Engineer: How can a small helical binder cover a greasy stretch of phenylalanine, methionine and proline while also satisfying the polar and charged side chains around it? That is the problem posed by this ferritin-like domain-containing protein from Calditrichota.

The target sequence is: MISRRDFLKNAAWAGVPIMAGLNACETVNSPEDNSNWRDDFNIMTEAARFEASTIVTYNTILTSGILNDAPEALQADLNALLFKNHHNEHLESFNEAFAEKNFDLVDTAGVSPDPRWGDVADWRDAIILALNMEFEAARFYFSRMTDQLTTTFVRKRFANVFPVEMSHAVAFKFMLGEQPAINAGLFENFSIASKL

The starting minibinder is: ESLAEDILKLLIALANGKATKEEIEEALKSAADYDEGIADFLKAFLSLLATLLDSDDDDDDELIPYLIKQWAKHLKPLMQFFERRR

A model of the two together, with the target as the first chain:
Amino acid sequence: MISRRDFLKNAAWAGVPIMAGLNACETVNSPEDNSNWRDDFNIMTEAARFEASTIVTYNTILTSGILNDAPEALQADLNALLFKNHHNEHLESFNEAFAEKNFDLVDTAGVSPDPRWGDVADWRDAIILALNMEFEAARFYFSRMTDQLTTTFVRKRFANVFPVEMSHAVAFKFMLGEQPAINAGLFENFSIASKL
Amino acid sequence: ESLAEDILKLLIALANGKATKEEIEEALKSAADYDEGIADFLKAFLSLLATLLDSDDDDDDELIPYLIKQWAKHLKPLMQFFERRR
Repeated sequence: MISRRDFLKNAAWAGVPIMAGLNACETVNSPEDNSNWRDDFNIMTEAARFEASTIVTYNTILTSGILNDAPEALQADLNALLFKNHHNEHLESFNEAFAEKNFDLVDTAGVSPDPRWGDVADWRDAIILALNMEFEAARFYFSRMTDQLTTTFVRKRFANVFPVEMSHAVAFKFMLGEQPAINAGLFENFSIASKL
Repeated sequence: ESLAEDILKLLIALANGKATKEEIEEALKSAADYDEGIADFLKAFLSLLATLLDSDDDDDDELIPYLIKQWAKHLKPLMQFFERRR
């Protein structure tokens, strides 16, 4: 088991940011409270719709020809990394959870690409869009695990997918090479800031 | 001396409740020297872990093994990607 006290002391000394427990004073944590499960599954519905939108956006990018002018090494990396497949697996995992608890599966029919696709003019814009979607997903999973989710059942599922989104965001940042303005601020919320 | 090995040692130390300040600082410095994105990956993990541990909710403690497992699972493919491009 991780020593909670020793980790907090060591992390704070190393300058790792510790978010104060926003809304940590929630009093509704009873396993028998059907509203807690409904609220958590509503949040998981948001996640499933975001995953579906990400899949559609990846499909749109990959079939548009926008990446044809990308560096050859970047095109090879995109083919090897299977990021879209990971989002398919996330959506399947959420649908399995809905079925297990007798909720209706999430309706993803008619899901559109991210609206920012309309602003994409070249391959670099497409990668920046994908990066932003991955980072926004990571922030969503982080904030919900730490603030709003109350069931272990849903929180464990978000704990499974959060590092995947971070790994995708980091890989896209590396593929862009330089530090564009968007990338420069991408991880500000995860920067070291001493709170303790 | 492999960065992946240093990071894996940190994750193992965290799982055993033995991660020291020096080990965390060493891993973050080694990651940043290698690539700022890898350091950001570690910072995101450590920030989430610290935020959950700062909570008084015992359910948060159940998440820690799952977080460590998932980050270890995805760290190696990410490092292999970076190693091939450096």

Analyst: Every structure and binding change here is a computational prediction, not a measurement.

Engineer: What does the binder substitution Y66K do?

Analyst: It ranks far worse than the start. Y66, on binder helix 4, lies against target K156, and with lysine there the binder cannot be placed reliably. Losing the ring's packing may be responsible.

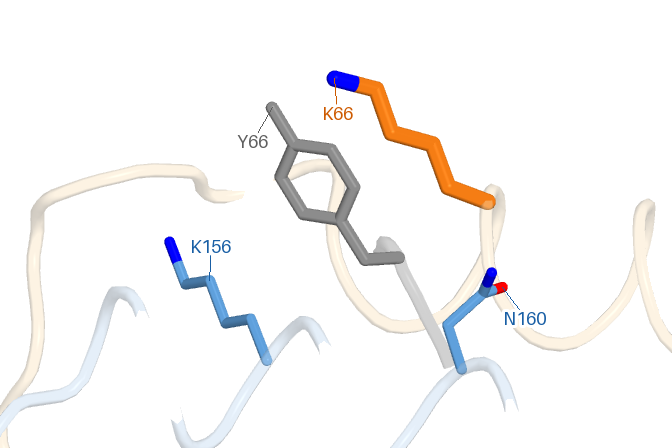
Y66K is shown near target K156 and N160, with the old side chain gray, the new one orange and target residues blue. These views use one predicted model apiece and draw its polar contacts as dashes; the text counts only contacts that most of the models share.

Engineer: What about S47G with L78M?

Analyst: Predicted binding is sharply reduced. S47 on helix 3 only grazes target V16, P17 and F142, while L78 on helix 4 rests on target S167 and V170. The variant has no dependable pose, and neither substitution can be blamed alone.

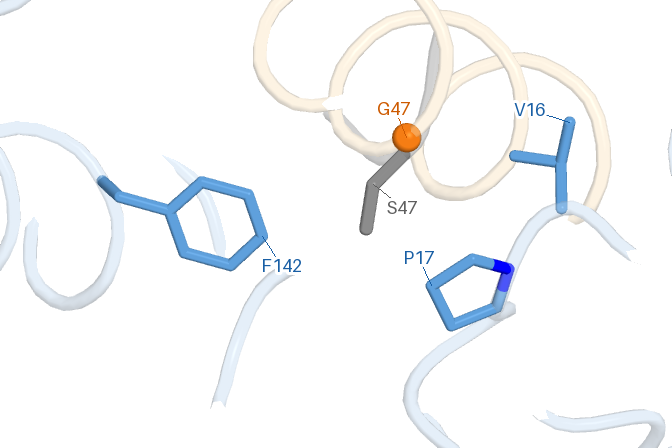
S47G is overlaid on the earlier pose beside target V16, P17 and F142.

Engineer: And L48T with D56F?

Analyst: That pair ranks worse. L48 on helix 3 nestles against target F142, M145 and F162, whereas the smaller, more polar threonine keeps only F162. Binder loop residue F56 gains contacts with target R4 and R155, but the pose shifts and binder F41 and A44 leave target M166. The lost hydrophobic packing plausibly outweighs the gains.

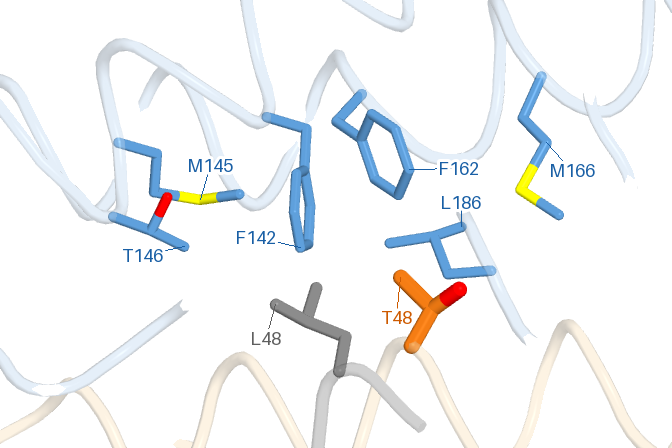
L48T is shown with target residues including F142, M145 and F162.

Engineer: How does Q70S fare?

Analyst: It ranks better and becomes the running best. On helix 4, glutamine hydrogen-bonds to target N160. Serine bonds to that residue's backbone and also touches target P163, so a short polar side chain may let the helices fit more closely.

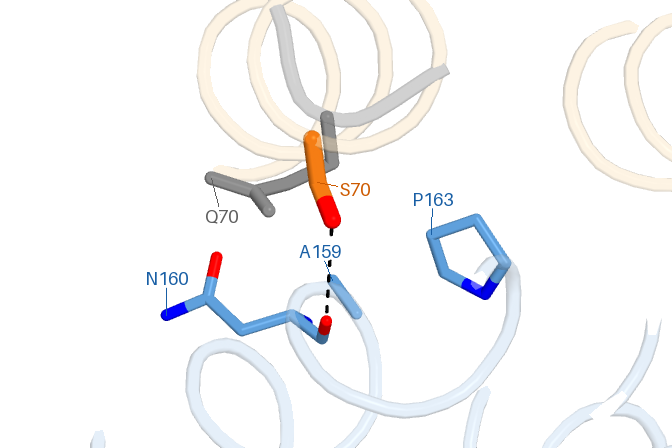
Q70S appears beside target A159, N160 and P163.

Engineer: With S70 carried forward, what do F41M and L48F do?

Analyst: Together they rank far worse. In the running best, helix 3 sets F41 against target P163, M166 and S167, and L48 against its hydrophobic cluster. The variant yields no trustworthy complex. Phenylalanine may crowd that cluster, though losing the ring at 41 could also matter.

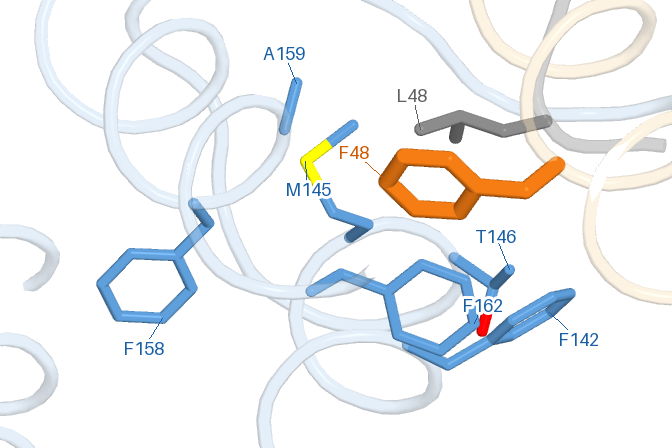
L48F is drawn among target residues including F142, M145, F158 and F162.

Engineer: What comes of E36P, L46I and T51P?

Analyst: Predicted binding is greatly reduced. Binder position 51 loses its hydrogen bond to the backbone of target M19 and its packing on M19 and T146. Binder position 46 loses target V16, and P36 merely brushes target Q179. All lie in helix 3, which prolines probably distort because they cannot donate backbone hydrogen bonds.

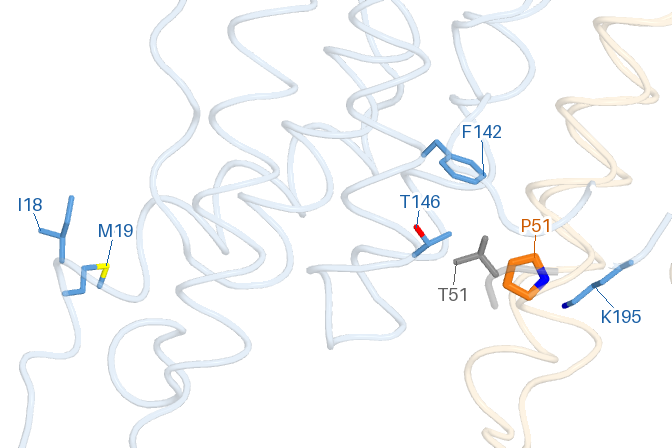
T51P is shown with target residues including M19, T146 and K195.

Engineer: How about W71S and H74Q?

Analyst: Predicted binding is improved, and both join the running best. On helix 4, serine keeps tryptophan's contact with target P163. Glutamine retains histidine's contact with target V164, adds P163 and hydrogen-bonds to target S167. That bond may help, as may shedding bulk at 71, but this round cannot separate them.

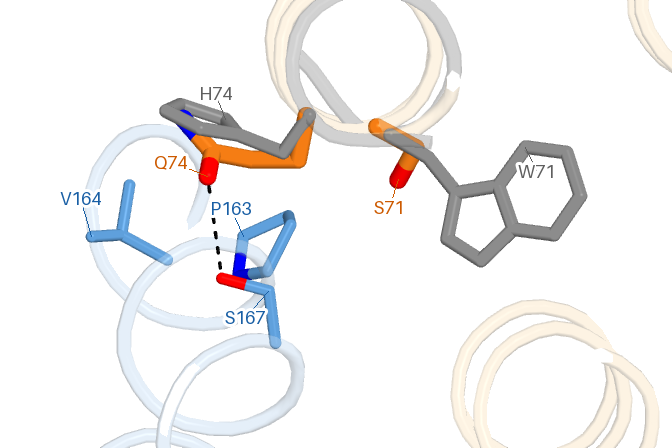
H74Q and W71S appear with target P163, V164 and S167.

Engineer: What happens with L63V, R84K and R85H?

Analyst: The trio ranks better and is carried forward. On helix 4, V63 keeps target R155 but gives up M145 and K156. K84 forms a salt bridge with target D77, where arginine had no steady partner, and H85 hydrogen-bonds to D77 while keeping target F174. Engaging that acid is a plausible benefit, though the pose also shifts and no substitution is isolated.

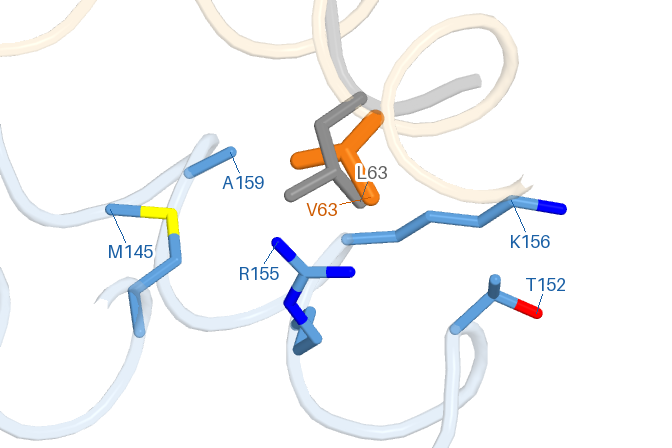
L63V is drawn near target residues including M145, R155 and K156.

Engineer: And S47L with V63D?

Analyst: They rank far worse than the running best. Binder position 47 leaves target F190 for M19, F142, M145 and F162, while position 63 trades packing on target R155 for a salt bridge with K156. The binder sits differently, perhaps because L47 competes for the cluster that its neighbour L48 occupies.

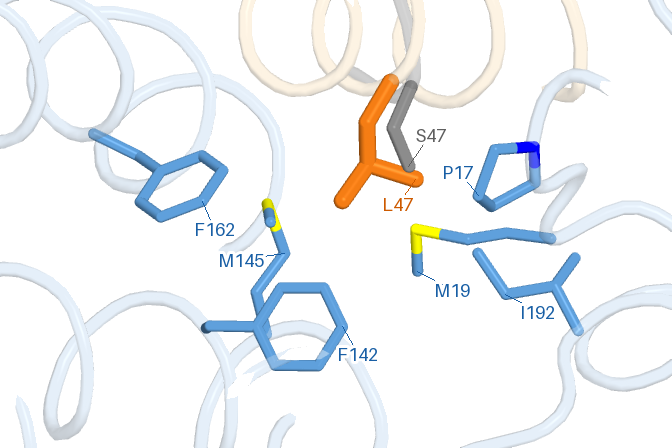
S47L is shown near target M19, F142, M145 and F162, with the old binder laid onto the new pose.

Engineer: What does F81L change?

Analyst: Predicted binding is essentially unchanged, so F81 stays. Near the end of helix 4, leucine preserves contact with target D77, A171 and F174 but loses target L81 and M175. A smaller hydrophobe seems sufficient, although contacts gained elsewhere as the pose shifts may compensate.

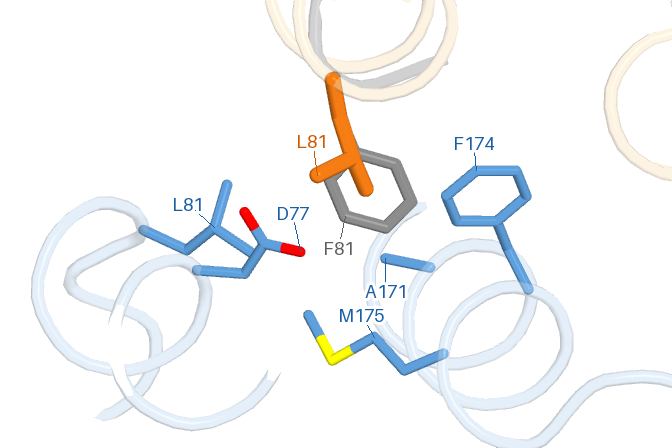
F81L appears beside target D77, L81, A171, F174 and M175, with the old binder superposed on the new pose.

Engineer: And D40P?

Analyst: It ranks worse. Proline on helix 3 still touches target F187, but the aspartate's salt bridge to target K173 disappears. A new backbone hydrogen bond from binder D35 to K173 apparently cannot offset the lost charge or possible helix strain.

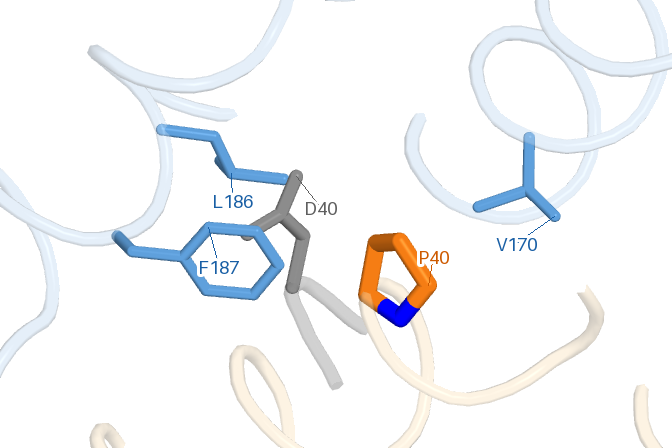
D40P is drawn with target V170, L186 and F187, with the old binder overlaid on the new pose.

Engineer: How do A4F, V63I and S71W fare?

Analyst: Predicted binding is strongly reduced. Position 4 on helix 1 has no stable target contact either way. Binder I63 adds target T152 and K156 to R155, and W71 touches target P163 just as serine does. The pose shifts, but these contacts do not explain the drop.

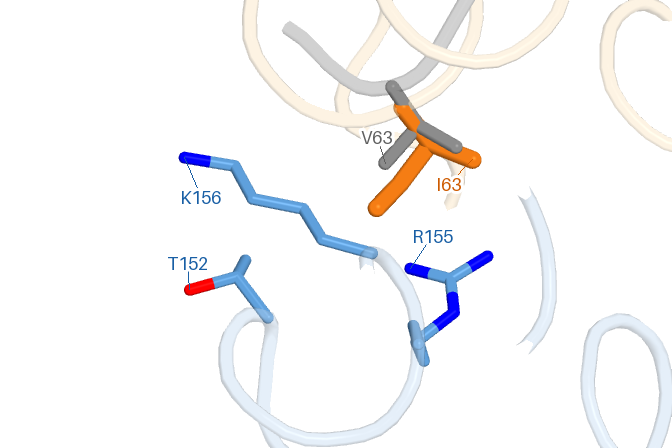
V63I is shown near target T152, R155 and K156, with the old binder aligned to the new pose.

Engineer: What about L48A alone?

Analyst: It ranks far worse. No reliable bound arrangement emerges, and alanine is presumably too short to reach across target F142, M145 and F162. Alongside the threonine and phenylalanine variants, this suggests that leucine's size and shape both suit the site.

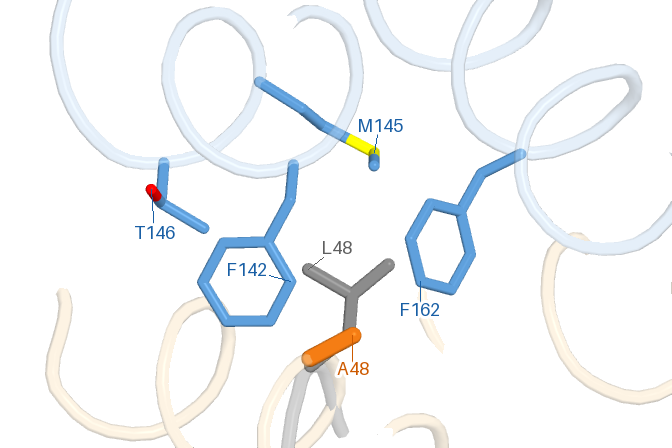
L48A is overlaid on the earlier pose beside target F142, M145, T146 and F162.

Engineer: And K21Q, D40P and L48A together?

Analyst: This combination also ranks far worse. The binder adopts another pose, with A48 against target M145, A159 and P163, away from both phenylalanines. Binder P40 loses target K173 and F187 and only skims I192. Position 21 on helix 2 has no persistent contact before or after, so the other substitutions, each harmful alone, are the likelier causes.

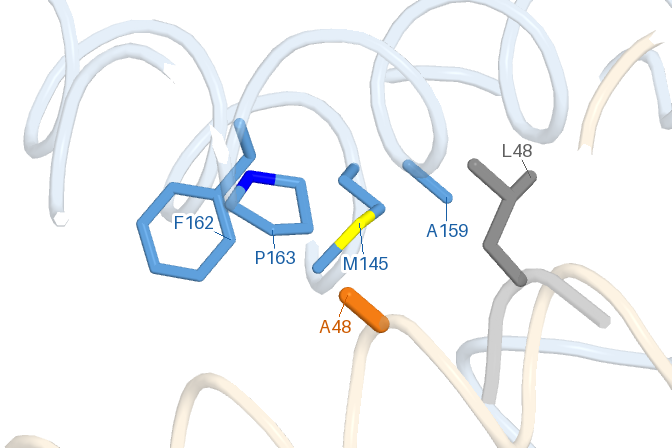
L48A appears with target M145, A159, F162 and P163, with the old binder laid onto the new pose.

Engineer: What does Y66D do?

Analyst: Predicted binding is much reduced. Tyrosine lies against target K156 and N160, whereas aspartate holds no steady contact, and binder L67 loses target P163. Since both lysine and aspartate fare badly here, the ring's packing probably matters more than charge.

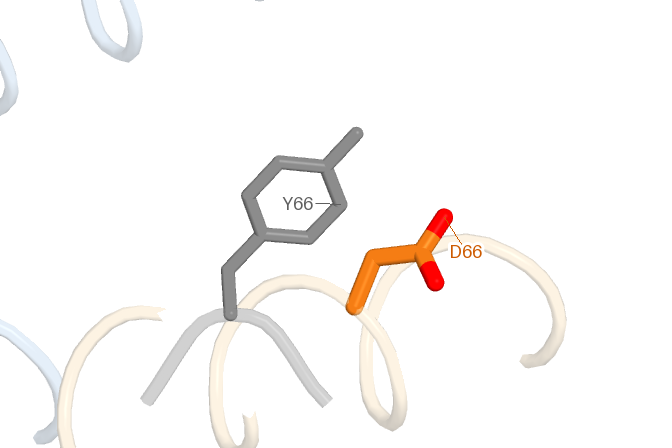
Y66D is shown with the old binder on the new pose and no target residue close enough to draw.

Engineer: Which design is best overall?

Analyst: The one carrying L63V, Q70S, W71S, H74Q, R84K and R85H, which ranks far better than the start and has a confidently predicted interface.

Its sequence is: ESLAEDILKLLIALANGKATKEEIEEALKSAADYDEGIADFLKAFLSLLATLLDSDDDDDDEVIPYLIKSSAKQLKPLMQFFEKHR

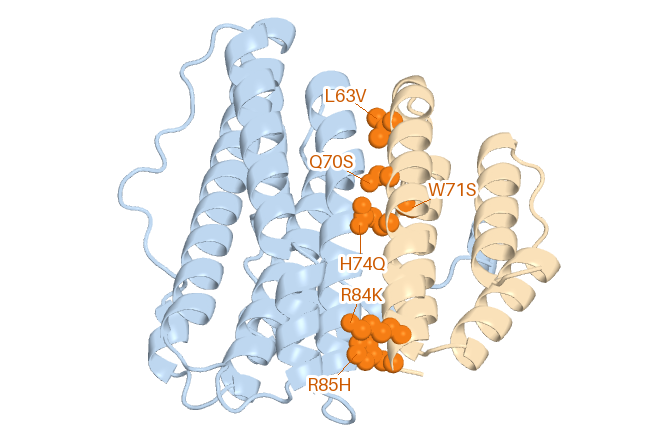
The whole complex shows the target in pale blue and the binder in pale orange, with substituted side chains as orange spheres.

Engineer: So what does this target want from a binder?

Analyst: The predictions favor an interface carried by binder helices 3 and 4. Its hydrophobic centre has leucine at 48 against target F142, M145 and F162, with F41 against target P163 and M166. Tyrosine at 66 covers target K156 and N160, and either phenylalanine or leucine serves at 81.

Around that centre, they favor serine at 70 for the backbone of target N160 and aspartate at 40 for target K173. Binder S71 with Q74 is favored as a pair, and V63, K84 and H85 as a group, supplying polar partners for target S167 and D77 respectively. They disfavor shrinking L48, putting a charge at 66 and placing proline in helix 3. Extra bulk at 47 or 48 also looks risky, though that evidence comes only from combined substitutions.